# Reading a Nanobody Interface with a DUF1801 Protein

The target is a DUF1801 domain-containing protein from Actinomycetota: MSSKQVTAHLAKLPQPQKSTLQELRKSILEVIPEAEEVISYGFPGYRINGKIICGFDAFKNHCSFFPHSSLVIPELEKELLNYKTSKGALQFAVDKPLPKSLVRKLIKTRMRLLAETK

The starting binder is a nanobody: EVQLLESGGGEVQPGGSLRLSCAASGFTISDYLVSWYRQAPGKQREWVSTITDEGLTNYAESVKGRFTISRDNAKNTLYLQMSSLRAEDTAVYYCAKPKEDFGMDDYEDSEYWGQGTLVTVKP

Co-folded model of the target and the binder:
């Protein structure tokens, strides 16, 4: 049911956001194929062992990747120099998917930090 | 110290409106994702609405089109405007902020909570 919910969510998006986030979804599942797709806080998320690893959504003028951690973006500051960030979001253009290598770094960093946190 | 103080609850007729407020202290409300939850008697707490640090808003399906989340950053205050209220909306309403990380999932210990404010929609 959770993957159907994410599919339905993406289907409602306008282009180019739809295609851009379909590519991000693919990239996420390549890194963590074991993750459960869910809707968390009203947007798509990826859950492993009861913890949300990451999420995303689209807006009128940008897309956002949510690392679900206040620590991931600061640790990757150099890799993210060309992106606008907030404390909880990495923003990217509606027509410019995040590179697969960057998606992998974001996810791996989140998972490493989770393993280190009590 | 993080504190969340809800207010604005009360009794209302079906179809009525209320505006809930959540005064935040100990953190800057616009820096975080903040949410409303509710708990009806004998039920589990359920998510109602969220506003992200970017200003993105999302709603549970049961309240979509009837409730509006917003914030006033100058007053460090979160709001929930409720309209077209139904008996099913009767609950204690809580605002919430994630502790360290942005949205650690649905574990209860992952959020700071207020004391809650009671909304009663008469049958």
């Amino acid at each position: 049911m959770s993957s159907k919910q994410v599919t339905a969510h993406l289907a409602k998006l306008p282009q180019p956001q739809k295609s851009t986030l379909q590519e991000l979804r693919k990239s996420i599942l390549e890194v963590i194929p074991e993750a459960e797709e869910v809707i968390s806080y009203g947007f798509p998320g990826y859950r492993i062992n009861g913890k949300i690893i990451c999420g995303f959504d689209a807006f009128k003028n940008h897309c956002s990747f949510f690392p679900h951690s206040s620590l991931v973006i600061p640790e990757l500051e150099k890799e993210l120099l060309n992106y606008k960030t907030s404390k909880g979001a990495l923003q990217f253009a509606v027509d410019k998917p995040l590179p697969k290598s960057l998606v992998r770094k974001l996810i791996k960093t989140r998972m490493r930090l989770l393993a280190e946190t009590k | 110290e993080v504190q969340l103080l809800e207010s604005g609850g009360g009794e209302v007729q079906p179809g009525g409106s209320l505006r809930l407020s959540c005064a935040a202290s100990g953190f800057t409300i616009s820096d975080y994702l903040v949410s409303w939850y509710r708990q009806a008697p004998g039920k589990q707490r359920e998510w109602v609405s969220t506003i992200t640090d970017e200003g993105l808003t999302n709603y549970a399906e049961s309240v979509k089109g009837r409730f509006t989340i917003s914030r006033d950053n100058a007053k460090n205050t979160l709001y929930l405007q409720m309209s077209s209220l139904r008996a099913e909306d009767t609950a204690v309403y809580y605002c919430a902020k994630p502790k360290e990380d942005f949205g650690m999932d649905d574990y209860e210990d992952s959020e700071y909570w207020g004391q809650g404010t009671l909304v009663t929609v008469k049958p």

The site spans target strands and loops, with aromatic Tyr41, Phe43, Phe59 and Phe66 and polar Ser70, Ser86, Lys87 and Gln91. The nanobody meets it with its three binding loops (CDR1 to CDR3) and part of its framework. Numbering runs sequentially along each chain, with no antibody scheme.

All structures and binding effects here are computed, not measured. Each round mutates the baseline, the best design so far.

## Round 1

Problem: The binder's Tyr107, in CDR3, only grazes target Gly50. Should I expect alanine in place of Tyr107 to boost binding?

Solution: No, expect essentially no change; the baseline stays. Alanine makes no lasting contact, while binder Asp105 gains a salt bridge to target Arg47. The ring seems dispensable.

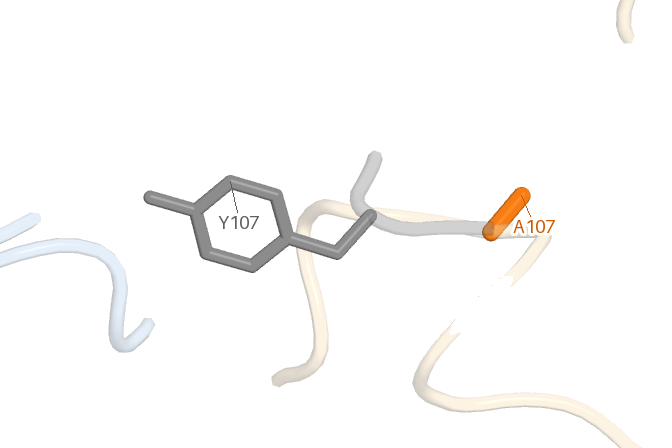
Alanine in place of Tyr107, with the old binder overlaid on the new pose; old side chains are gray, new ones orange and target residues, when near enough to appear, blue. Throughout, dashed lines are the polar contacts of just the one model drawn; the description keeps to bonds found in a majority of the models.

## Round 2

Problem: In CDR2, Asp53 hydrogen-bonds to target Ser86 and the backbone of Lys87 and Gly88. Binder Asn58 bonds to the target's Tyr41 backbone and rests on Gly42. Is the variant with isoleucine in place of Asp53 and serine in place of Asn58 a stronger binder?

Solution: No, it is predicted to be weaker and is dropped. It cannot be placed reliably on the target. Lost hydrogen bonds are a plausible cause, but neither mutation can be blamed alone.

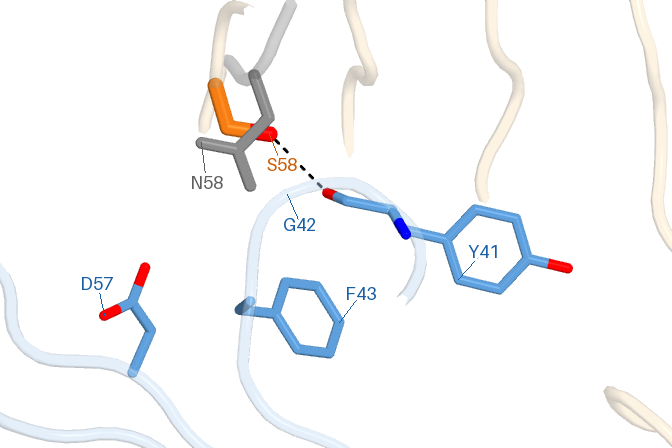
Serine in place of Asn58, near target Tyr41, Gly42, Phe43 and Asp57.

## Round 3

Problem: In CDR2, Glu54 hydrogen-bonds to target His62, Ser64 and Gln91 and touches Ala89, while binder Leu56 leans on target Phe59. Does aspartate in place of Glu54, with valine in place of Leu56, tend to improve or spoil binding?

Solution: The pair improves predicted binding and enters the baseline. Asp54 keeps only the Gln91 bond, Val56 still meets Phe59, and binder Thr52 and Asn58 now reach target Phe43. Shorter side chains may let the loop settle closer, though their separate effects are unknown.

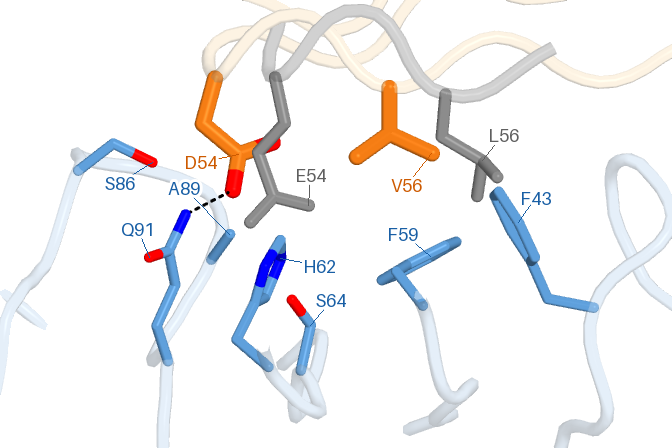
Aspartate in place of Glu54 and valine in place of Leu56, with target Phe43, Phe59, His62 and Gln91.

## Round 4

Problem: Glu100, in CDR3, hydrogen-bonds to target Ser70. How would you characterise the effect of lysine in place of Glu100?

Solution: Unfavourable: predicted binding suffers, so glutamate stays. The new lysine lies near target Lys51, and the like charges probably repel.

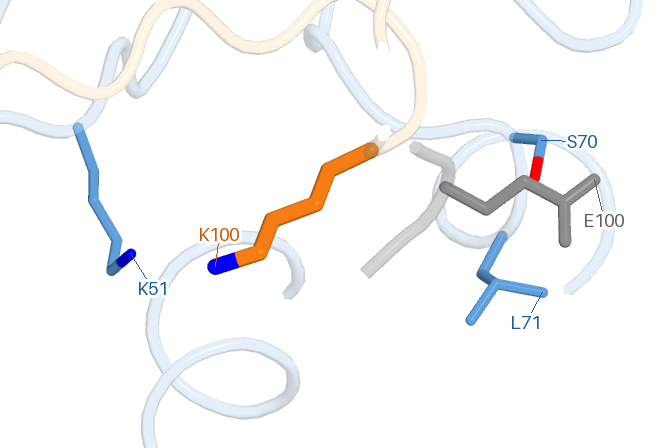
Lysine in place of Glu100, near target Lys51, Ser70 and Leu71.

## Round 5

Problem: Thr52, in CDR2, sits against target Phe43 and Phe66. Should I expect tyrosine in place of Thr52 to boost binding?

Solution: No, expect a decline; the baseline holds. Tyrosine touches both rings, but the binder shifts. Its Glu100 trades target Ser70 for a salt bridge with Lys51, and its Asp101 takes over Ser70. The large, rigid ring may not fit the original arrangement.

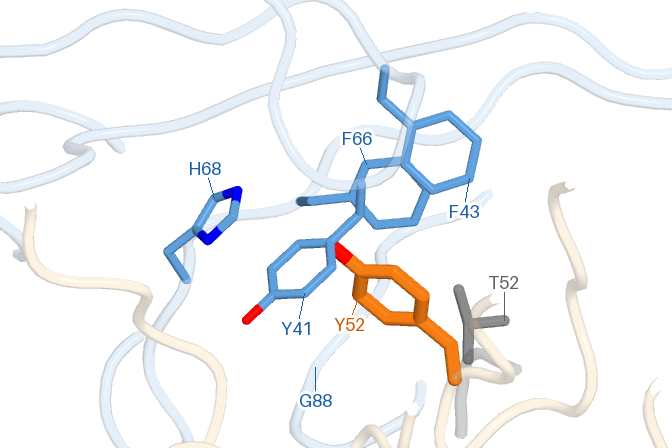
Tyrosine in place of Thr52, with target Tyr41, Phe43, Phe66 and His68.

## Round 6

Problem: Met104, in CDR3, brushes target Gly50, Lys51 and Ile52. Is the variant with phenylalanine in place of Met104 a stronger binder?

Solution: No, it is predicted to bind about as well, and methionine stays. Phenylalanine only skims Gly50 and Lys51, so one loosely engaged hydrophobic group apparently replaces another.

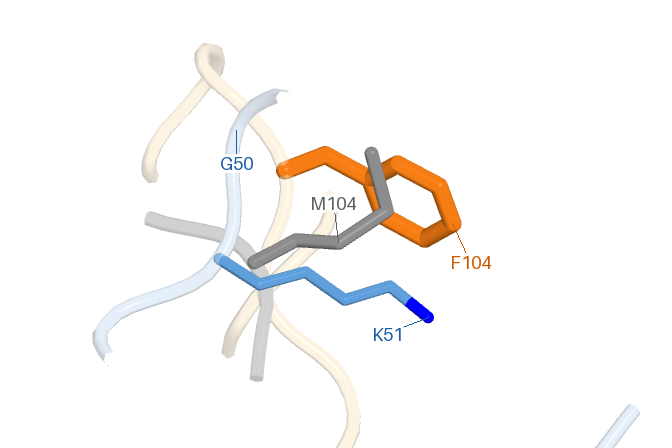
Phenylalanine in place of Met104, beside target Gly50 and Lys51.

## Round 7

Problem: Asp105, in CDR3, lightly touches target Gly50 and Ile52. Could you tell me whether isoleucine in place of Asp105 tends to improve or spoil binding?

Solution: It seems to do neither in the prediction, and is not kept. Isoleucine grazes target Ser40 and Ile52, and the backbone of binder Asp101 bonds to target Arg110. The added hydrophobic surface probably buries too little to matter.

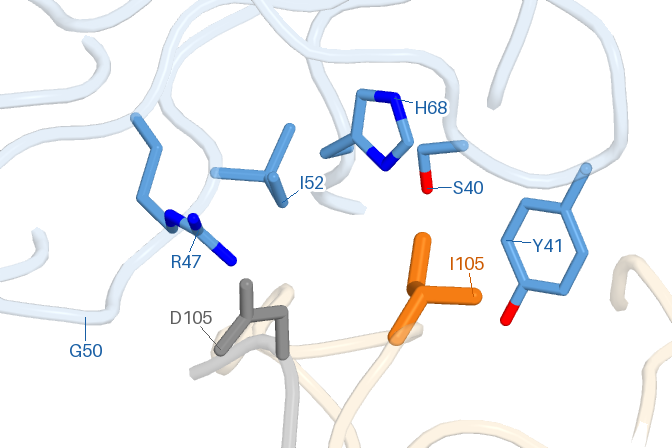
Isoleucine in place of Asp105, with target Ser40, Arg47, Gly50 and Ile52.

## Round 8

Problem: Binder Thr52 still lies against target Phe43 and Phe66. What is the effect of leucine in place of Thr52?

Solution: Favourable: computed binding improves, and leucine joins the baseline. It contacts both rings, binder Asp101 replaces Glu100 in bonding to target Ser70, and the backbone of binder Phe102 bonds to target His68. Leucine is more hydrophobic than threonine and smaller than tyrosine, which likely suits this aromatic patch.

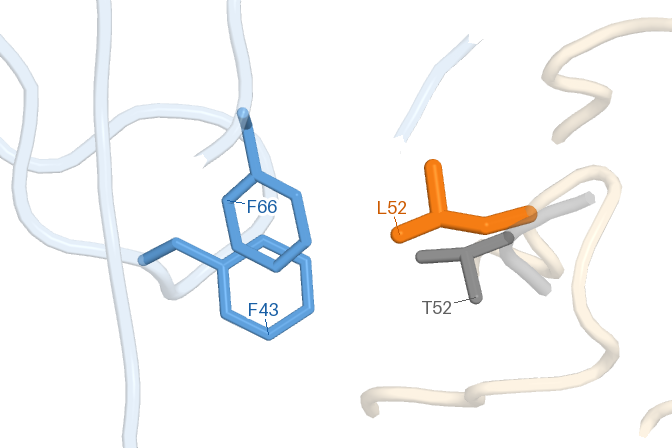
Leucine in place of Thr52, with target Phe43 and Phe66.

## Round 9

Problem: Ser35, in CDR1, makes only glancing contact with target Tyr41. Should I expect tryptophan in place of Ser35 to boost binding?

Solution: No, expect a steep decline; serine stays. Tryptophan presses on Tyr41, but binder Leu33 and Thr50 lose their hold on it. The big ring probably crowds them out, and new contacts from binder Met104 do not compensate.

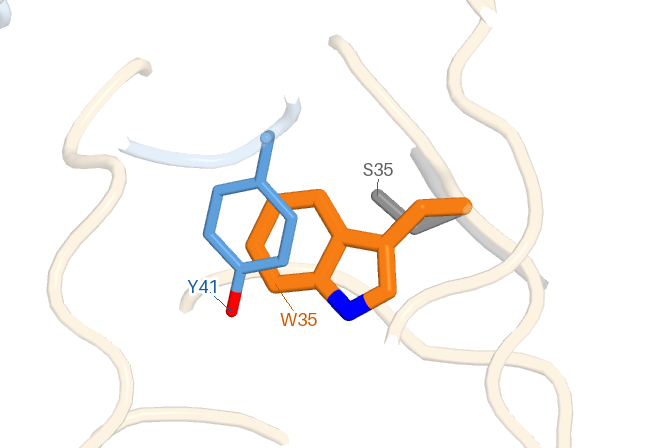
Tryptophan in place of Ser35, beside target Tyr41.

## Round 10

Problem: Binder Tyr107 now rests on target Asn49 and hydrogen-bonds to its backbone. Is the variant with serine in place of Tyr107 a stronger binder?

Solution: Yes, it is predicted to be stronger and becomes the baseline. Serine finds no stable partner here, and binder Asn58 loses contact with target Gly42. The contacts explain neither the gain nor why alanine, on an earlier baseline, makes no difference.

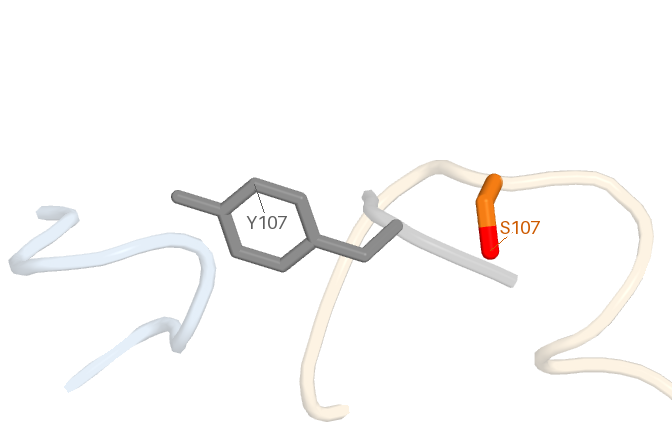
Serine in place of Tyr107, with the old binder overlaid on the new pose and no target residue near enough to draw.

## Round 11

Problem: Asp101, in CDR3, touches and hydrogen-bonds to target Ser70. Does leucine in place of Asp101 tend to improve or spoil binding?

Solution: It tends to spoil predicted binding, so aspartate stays. Leucine lies against target Ser70, Lys87 and Gly88, but binder Glu100 loses a salt bridge to target Lys51, and binder Phe102 its bond to target His68. A larger, uncharged side chain may unsettle the loop on this polar surface.

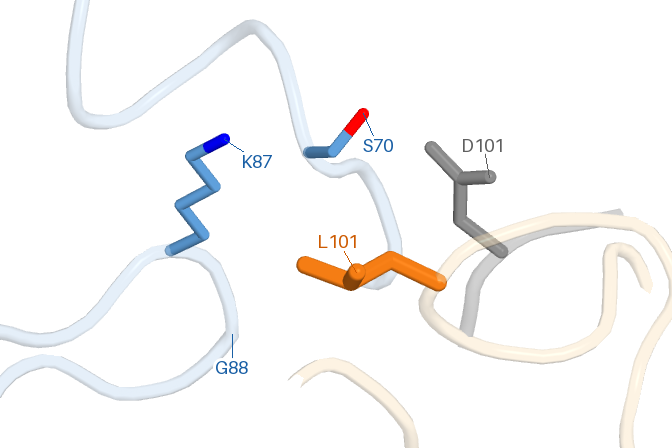
Leucine in place of Asp101, with target Ser70, Lys87 and Gly88.

## Round 12

Problem: Leu33, in CDR1, leans on target Tyr41. How would you characterise the effect of valine in place of Leu33?

Solution: Favourable: modelled binding improves, and valine is carried forward. It still touches Tyr41, while binder Met104 gains a backbone bond to target Ser40 and contacts with Phe43 and Phe66. Hydrogen bonds to target Gly88 and Ser70 are lost. The shorter side chain may make room for CDR3 to settle.

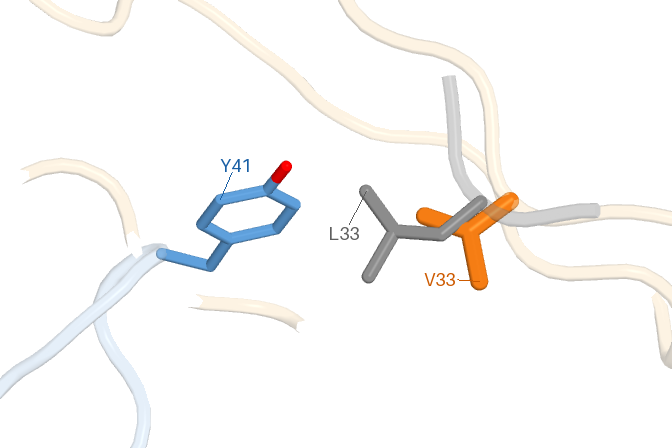
Valine in place of Leu33, beside target Tyr41.

## Round 13

Problem: Binder Asp101 now only skims target His68, Ser69 and Ser70. Should I expect tyrosine in place of Asp101 to boost binding?

Solution: No, expect a large decline; the baseline holds. Tyrosine settles on Ser69 and Ser70, but binder Met104 loses its links to target Ser40 and Phe43. As with leucine, extra bulk or lost charge seems to disturb the neighbours.

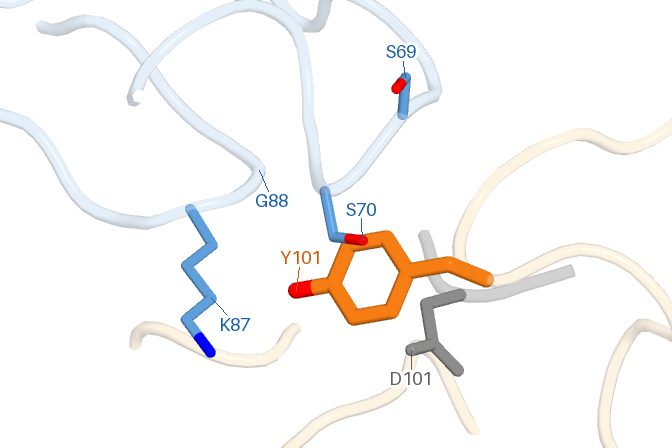
Tyrosine in place of Asp101, with target Ser69, Ser70, Lys87 and Gly88.

## Round 14

Problem: Binder Asn58 bonds to the target's Tyr41 backbone and touches Phe43. Asp106, in CDR3, nestles against target Ser40 and Tyr41, hydrogen-bonding to both. Is the variant with phenylalanine in place of Asn58 and serine in place of Asp106 a stronger binder?

Solution: No, it is predicted to be far weaker and is dropped. Phe58 meets target Phe43, Asp57, Phe59 and Phe66, while Ser106 holds nothing consistently. The added packing probably cannot repay the lost hydrogen bonds, though each mutation's share is unknown.

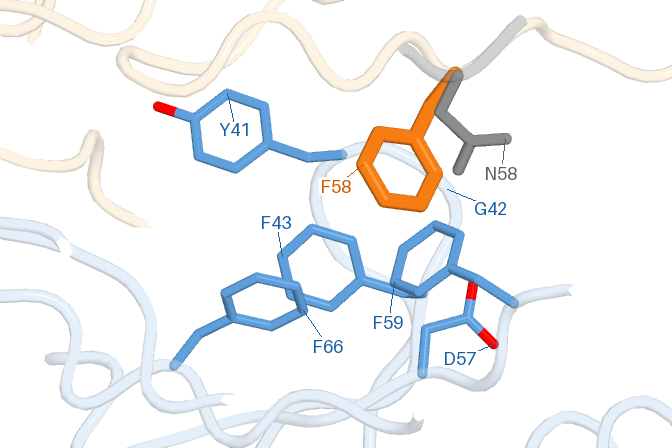
Phenylalanine in place of Asn58, with target Tyr41, Phe43, Phe59 and Phe66.

## Round 15

Problem: Binder Asp106 holds target Ser40 and Tyr41, and Glu111, also in CDR3, hydrogen-bonds to that tyrosine. Does proline in place of Asp106, with leucine in place of Glu111, tend to improve or spoil binding?

Solution: The pair badly spoils predicted binding and is not kept. Pro106 merely brushes target Ile52, and Leu111 target Tyr41. Binder Tyr37 picks up Tyr41, but binder Asp105 loses its salt bridge to target Arg47. Together, the nonpolar replacements likely loosen CDR3's polar grip.

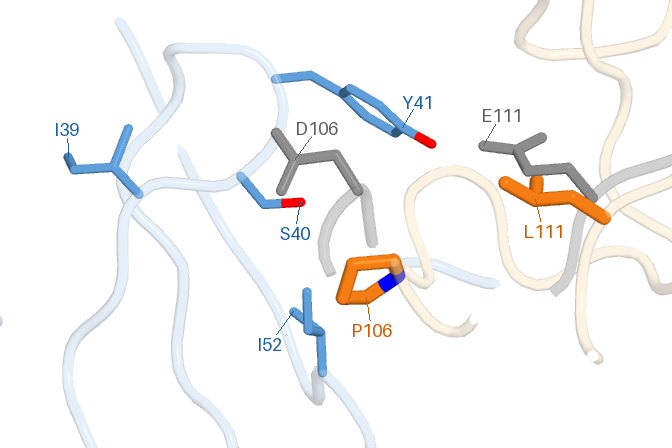
Proline in place of Asp106 and leucine in place of Glu111, with target Ile39, Ser40, Tyr41 and Ile52.

## Round 16

Problem: Binder Asp53 hydrogen-bonds to target Ser86 and the Lys87 backbone. What is the effect of serine in place of Asp53?

Solution: Strongly unfavourable: predicted binding suffers greatly, so aspartate stays. Serine keeps the Ser86 bond but not the backbone one, and binder Met104 and Asp106 lose contacts with target Phe66 and Ser40, respectively. Aspartate's reach and charge probably help anchor the binder.

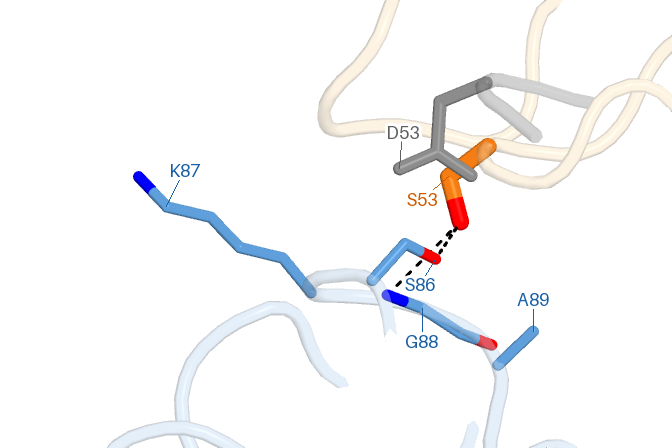
Serine in place of Asp53, with target Ser86, Lys87, Gly88 and Ala89.

## The resulting design

The overall best design, from round 12, is: EVQLLESGGGEVQPGGSLRLSCAASGFTISDYVVSWYRQAPGKQREWVSTILDDGVTNYAESVKGRFTISRDNAKNTLYLQMSSLRAEDTAVYYCAKPKEDFGMDDSEDSEYWGQGTLVTVKP

It carries Val33, Leu52, Asp54, Val56 and Ser107. Its interface is confidently modelled, and it is predicted to bind far better than the starting nanobody.

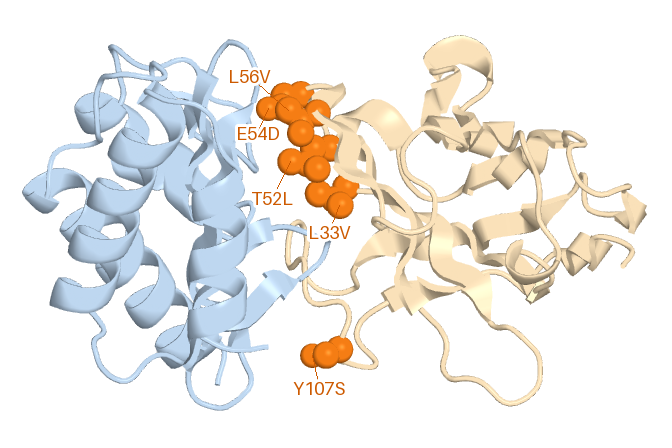
The final complex, with the target pale blue, the binder pale orange and the mutated side chains as orange spheres.

## What this target wants

The predictions favour modest aliphatic side chains against the target's aromatic rings: binder Val33 on Tyr41, Leu52 on Phe43 and Phe66, and Val56 (tested only with Asp54) on Phe59. Binder Trp47, Thr50, Phe102 and Met104 complete the packing.

Around this core, they favour polar partners. The binder's Asp53, Asp54 and Asn58 hydrogen-bond to the target's Ser86, Gln91 and Tyr41 backbone, respectively, while binder Asp106 and Glu111 hold the target's Ser40–Tyr41 stretch. Target Lys51 pairs with binder Glu100, and in the final model target Arg47 meets binder Asp105 and the small Ser107.

On the binder, the predictions argue against large rings at 35 and 52, positive charge at 100, bulky uncharged residues at 101, shortening Asp53, and trading hydrogen bonds for extra hydrophobic contact.